Binder design against the YgjP-like metallopeptidase domain-containing protein from Coriobacteriales

Target sequence: MDSTSYTLYVRCGDERLGAVPVCVTRKLVRNLNLRVRGDGSVVASVPWRTSRARAQEFLDAHAGWIAERVSRKAERQVESREAAPSPAYALWGCEHRTADGHTPTAAELDELWRREVERALPGVIARMEPLVGAHASSWQLRAMSSRWGSCTPARGSIRINVRLAAYPPECLDYVVAHELAHLIEPSHNARFHAIVARAIGNERAIRARLRQPPATA

Starting minibinder: MILTGEVDVPDSVLPPDAELKRISGYLMNADGEILSAIFEKEYKSKDGNKVTFEIDVEDPSDKYAFLITEFVVKKDGKTEVIKIKNPLTVELVN

All structures and binding outcomes here are computed predictions, untested by experiment.

1. Problem: With the starting design as the template, are Y26F and A30V expected to enhance or reduce affinity? Solution: They are expected to reduce it. Binder Y26 rests against target H62 and hydrogen-bonds to it, while binder A30, in a loop, has no steady partner. Losing the tyrosine hydroxyl may matter, but the variant has no reliable pose and neither change is tested alone.

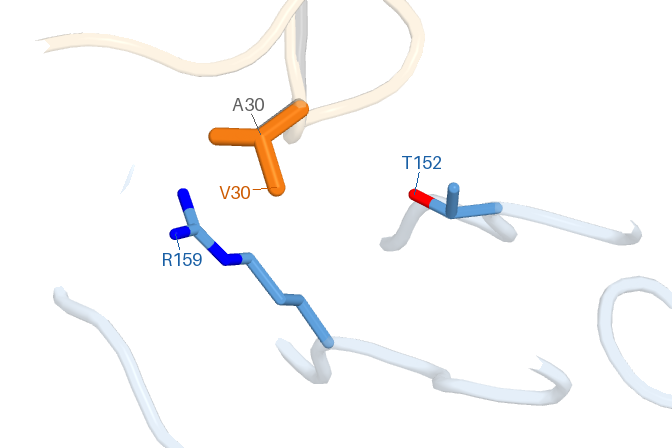
A30V on the template's pose, with the old side chain gray, the new one orange and target T152 and R159 blue. In every panel, a dashed line is a polar contact in that particular model; the text goes by what most predictions agree on, which may be fewer bonds.

2. Problem: Should we worry that E58W and E91K might harm binding? Solution: Yes, binding is predicted to worsen. Binder E58 forms a salt bridge from its loop to target R35, which neutral tryptophan cannot replace. Binder E91 has no lasting contact, so the bridge is the likelier cause, although the variant's placement is uncertain.

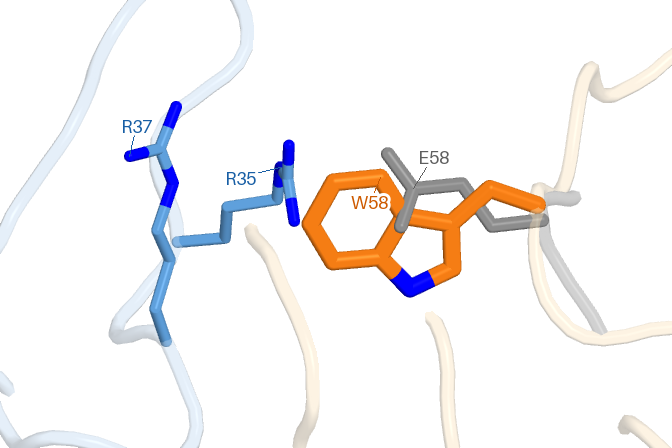
E58W on the template's pose, near target R35 and R37.

3. Problem: Could D31T and E42N cost the binder some of its grip? Solution: Yes, the modelled grip loosens. Both changes remove a negative charge from a binder loop: D31 only grazes target R147 and G149, whereas E42 makes a salt bridge with target R30. Weaker attraction to these arginines is plausible, but no dependable pose confirms it.

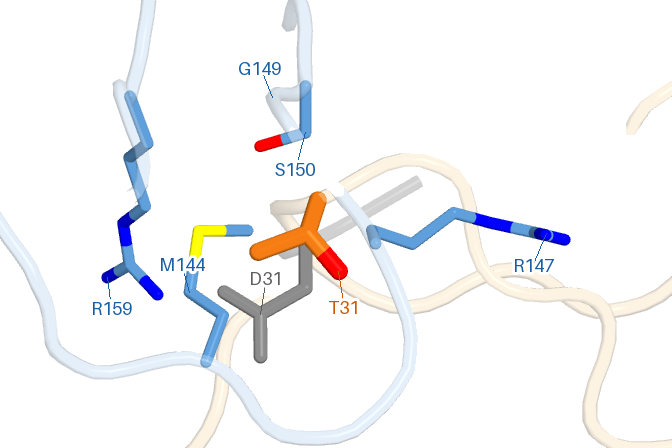
D31T on the template's pose, near target R147, G149 and R159.

4. Problem: Would the binder bind better or worse after A37P and F66L? Solution: Worse, by prediction, and without a settled pose. Binder A37, in strand 3, pairs backbone to backbone with target L34, while binder F66 makes no steady contact. Proline lacks an amide hydrogen and fits strands poorly, so it probably disturbs the pairing.

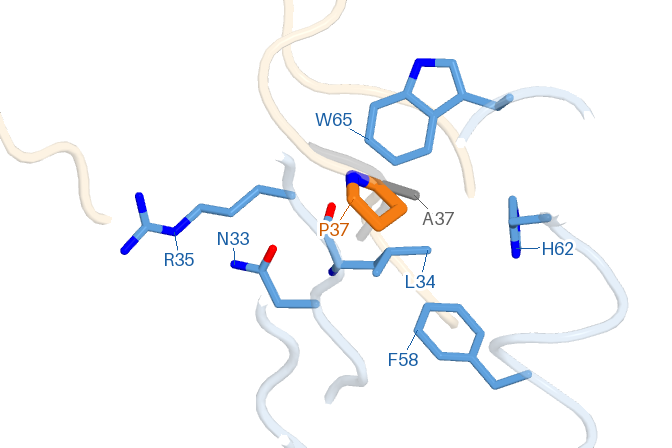
A37P on the template's pose, near target N33, L34 and R35.

5. Problem: Do I38V and E58M leave binding better or worse than the template's? Solution: Computed binding is worse. Binder I38, in strand 3, lies against target N31, and valine offers less surface. Methionine gives up the charge that pairs binder E58 with target R35. Either loss could matter, and the new contacts cannot be assigned with confidence.

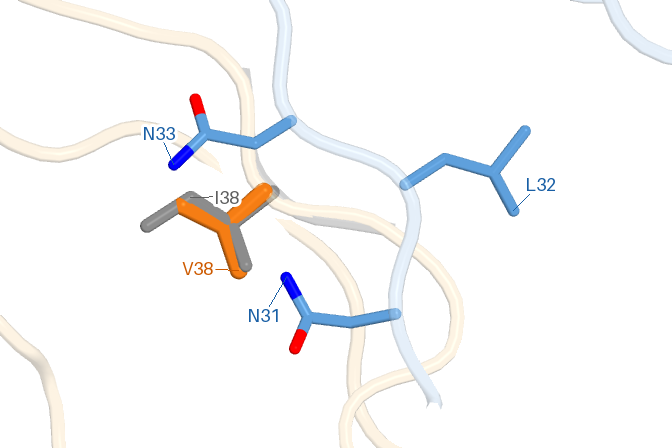
I38V on the template's pose, near target N31, L32 and N33.

6. Problem: Where does the variant with I34F and L35W stand relative to the template? Solution: Behind it in predicted binding. Binder loop residue I34 leans on target W65 and makes a backbone hydrogen bond to target R69. Binder L35 only brushes target L34, R35, V36 and W65. Two larger rings may crowd this region, though the variant yields no trustworthy pose to check.

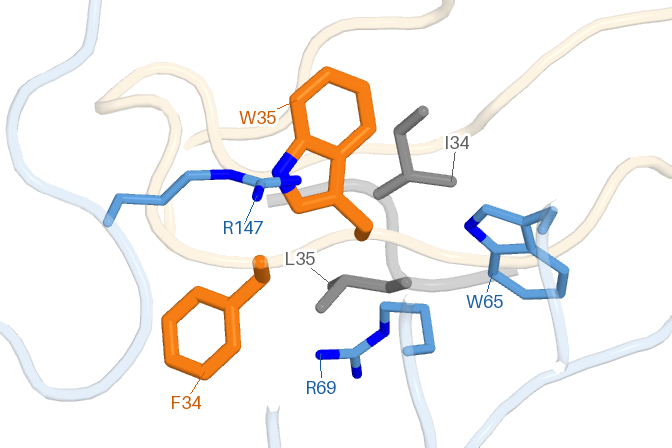
I34F and L35W on the template's pose, near target W65, R69 and R147.

7. Problem: Is A37Y expected to enhance or reduce affinity? Solution: It is expected to reduce it, so the starting design remains the template. The binder can no longer be placed reliably. Tyrosine could in principle keep the backbone bond to target L34, so its bulk is the suspect. Together with the proline variant, this suggests that binder position 37 suits a small residue with an ordinary backbone.

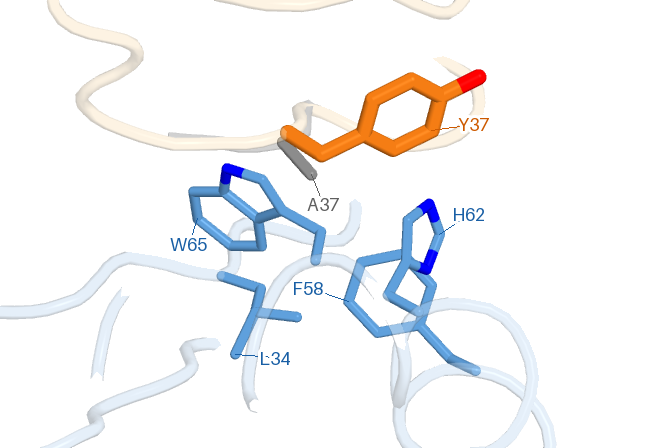
A37Y on the template's pose, near target L34, F58, H62 and W65.

8. Problem: Should we worry that K41D might harm binding? Solution: No, binding is predicted to improve greatly. Binder loop residue K41 sits against target N31, whereas D41 forms a salt bridge with R54 on a target helix. Reversing the charge probably suits this arginine-rich surface, although the binder also adopts a different pose, so the bridge may not explain everything. This variant becomes the template.

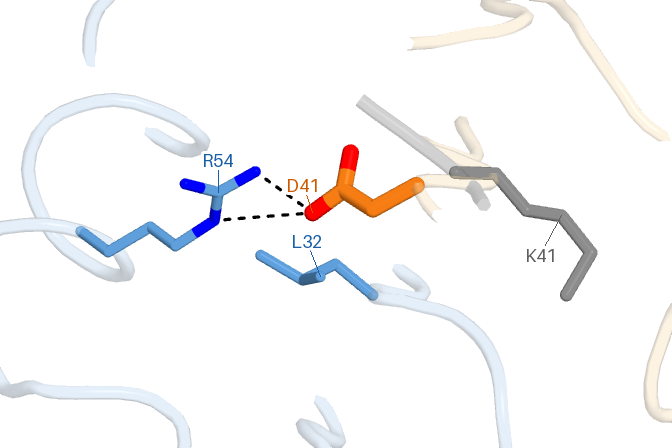
K41D near target L32 and R54, with the old binder laid onto the new pose.

9. Problem: Could I34Q and I38Q cost the binder some of its grip? Solution: Yes, the predicted grip loosens sharply. In the template, binder I34 covers target W65 and binder I38 lies along target N31 and N33. Flexible, polar glutamines probably replace this packing poorly. No convincing pose emerges, and the two effects cannot be separated.

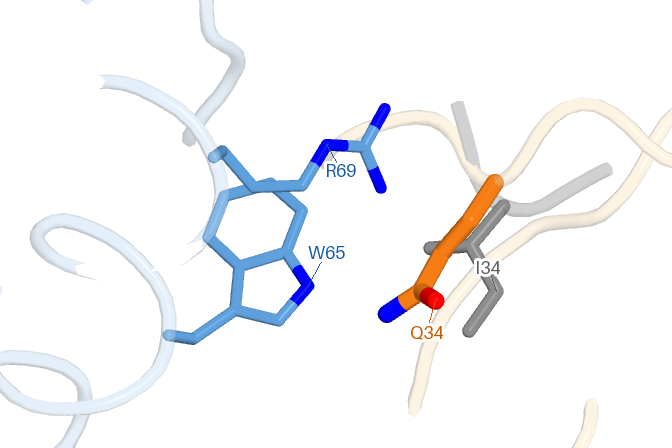
I34Q on the template's pose, near target W65 and R69.

10. Problem: Would the binder bind better or worse after D56Q? Solution: Worse, as modelled. Binder D56, in strand 5, touches target V29 and hydrogen-bonds to the backbone of target R30 and N31. Glutamine keeps most of these contacts, including a bond from its own backbone to N31, but loses the bond to the backbone of N31. The shorter, charged aspartate seems to fit this target loop better.

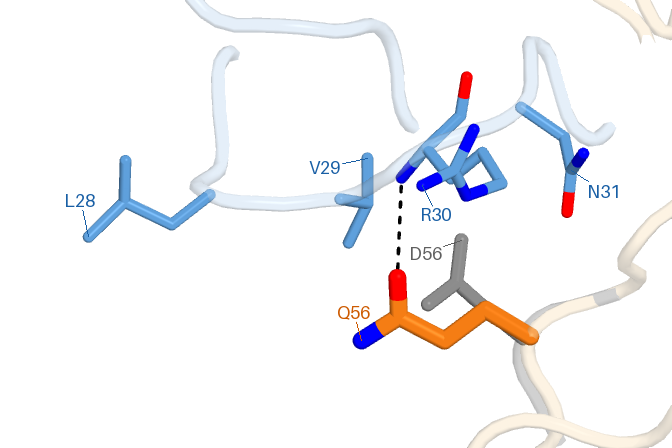
D56Q near target V29, R30 and N31.

11. Problem: Do F39Y and E40V leave binding better or worse than the template's? Solution: Predicted binding is better, and both strand 3 changes join the template. Like F39, binder Y39 pairs with the backbone of target L32 and nestles against target L32, F58 and H62. Binder V40 only skims target N31, to which E40 was hydrogen-bonded, and binder D56 loses its bond to that residue's backbone. These contacts do not explain the gain.

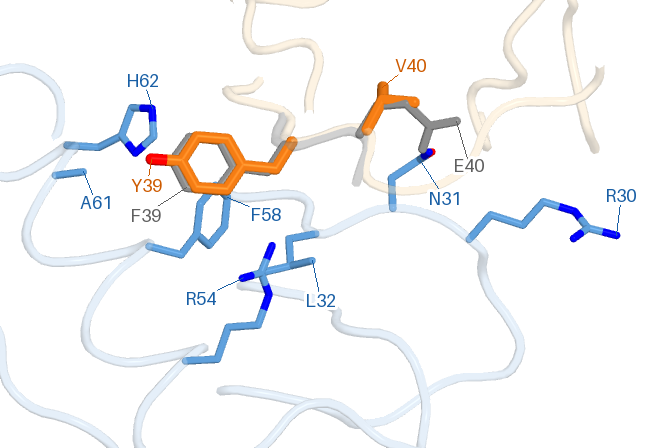
F39Y and E40V near target N31, L32, F58 and H62.

12. Problem: Where does the variant with D8E and Y39D stand relative to the template? Solution: Ahead in computed binding, so it becomes the template. Binder position 8 has no steady contact before or after. Binder D39 keeps the backbone pairing and the packing against target L32 and F58, adds a salt bridge to target R54, and trades packing for a hydrogen bond at target H62. These polar contacts are the likely source of the gain, though Y39D is not tested alone. Elsewhere, binder R22 gains contact with target R54 and a salt bridge to target E57, binder A37 meets target W65, and binder Y26 stops resting on target H62.

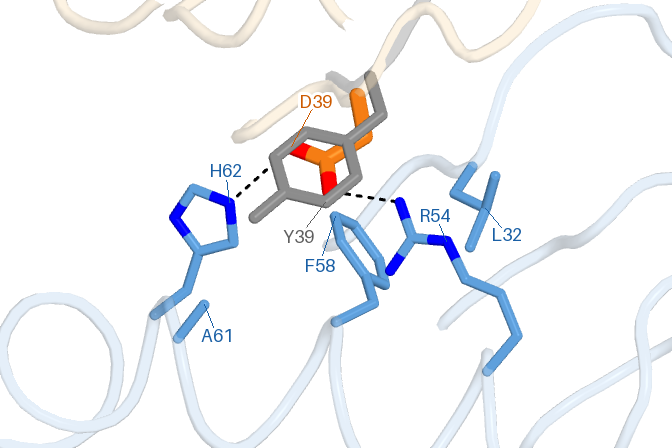
Y39D near target L32, R54, F58 and H62.

13. Problem: Are A65Y and E91P expected to enhance or reduce affinity? Solution: They are expected to do neither, and the template stays. These binder positions, in strands 6 and 8, hold no steady target contact in either form. Binder R22 loses its packing against target R54 at no apparent cost.

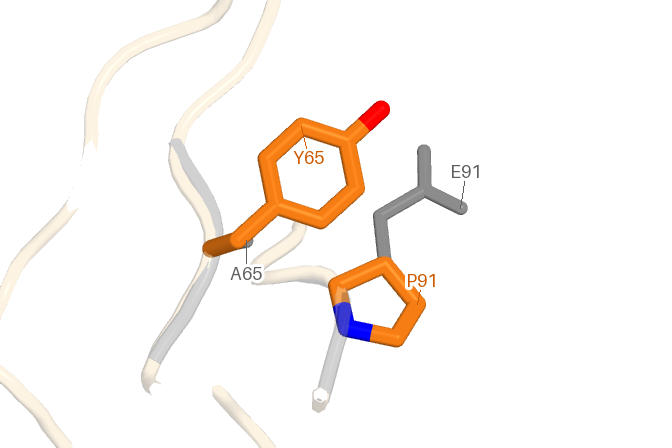
A65Y and E91P, with the old binder laid onto the new pose and no target residue near enough to draw.

14. Problem: Should we worry that L35Q and D56K might harm binding? Solution: Yes, binding is predicted to be far worse. Binder position 35 only grazes target R35 either way. Binder K56, however, loses the aspartate's hydrogen bonds to target R30 and N31 and hardly reaches target V29. The pose shifts, and binder I2 comes off target R30. As with D56Q, a longer side chain seems to fit poorly, and a positive charge near R30 may add to the harm.

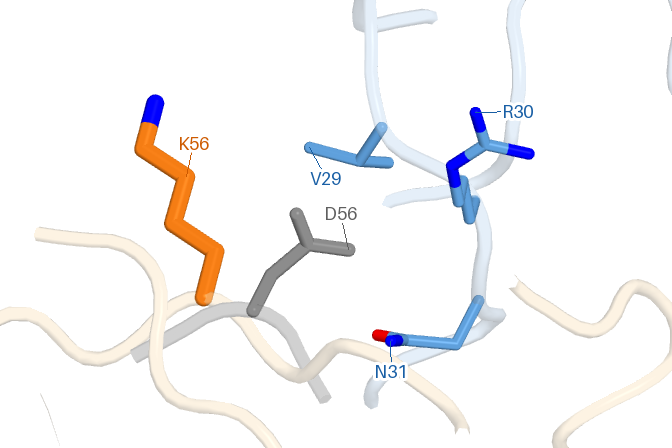
D56K near target V29, R30 and N31.

15. Problem: Could D39M and D41I cost the binder some of its grip? Solution: Yes, the modelled grip weakens greatly, and no reliable pose remains. Both binder aspartates form salt bridges with target R54, and D39 also hydrogen-bonds to target H62. Hydrophobic replacements cannot supply those salt bridges, which probably accounts for the loss.

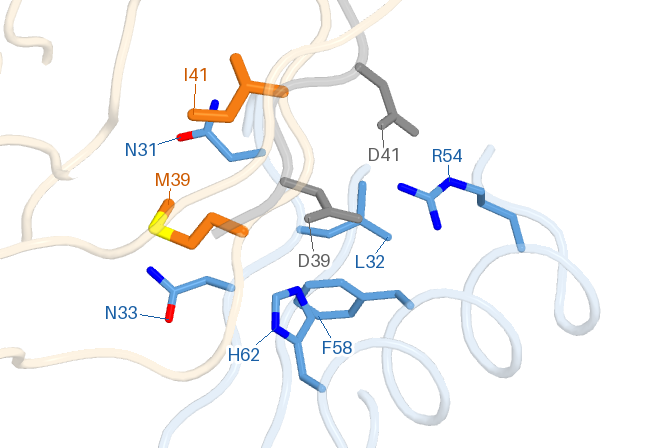
D39M and D41I on the template's pose, near target L32, R54, F58 and H62.

The best design is variant 12, which differs from the start by D8E, F39D, E40V and K41D and is predicted to bind far better.

Final sequence: MILTGEVEVPDSVLPPDAELKRISGYLMNADGEILSAIDVDEYKSKDGNKVTFEIDVEDPSDKYAFLITEFVVKKDGKTEVIKIKNPLTVELVN

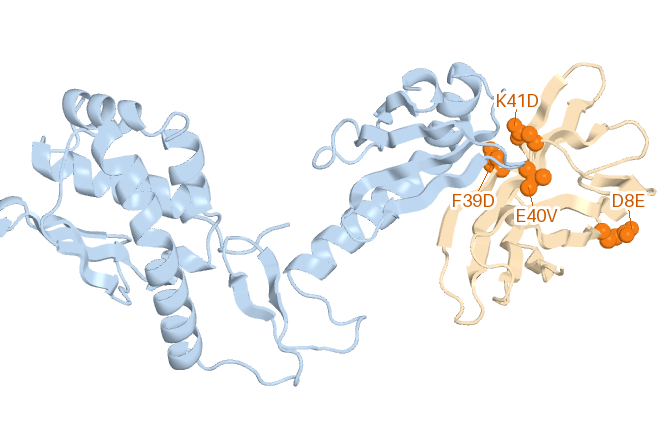
The final complex, with the target pale blue, the binder pale orange and side chains that differ from the start as orange spheres.

The predictions favor a binder whose strand 3 pairs with the backbone of target L32 and L34 through positions 39 and 37, with a small alanine at 37. They also favor acidic side chains around this pairing. Binder D39 and D41 meet target R54, binder D56 holds the backbone of target R30 and N31, and binder E54 and E58 bridge to target R30 and R35, respectively. Binder isoleucines supply packing, at 34 against target W65 and at 38 against target N31 and N33.

The predictions argue against proline or a bulky ring at binder position 37, longer or positive side chains at 56, and lysine at 41. On the evidence of paired changes, they also discourage replacing the two isoleucines, removing the charge at 58, or making 39 and 41 both hydrophobic.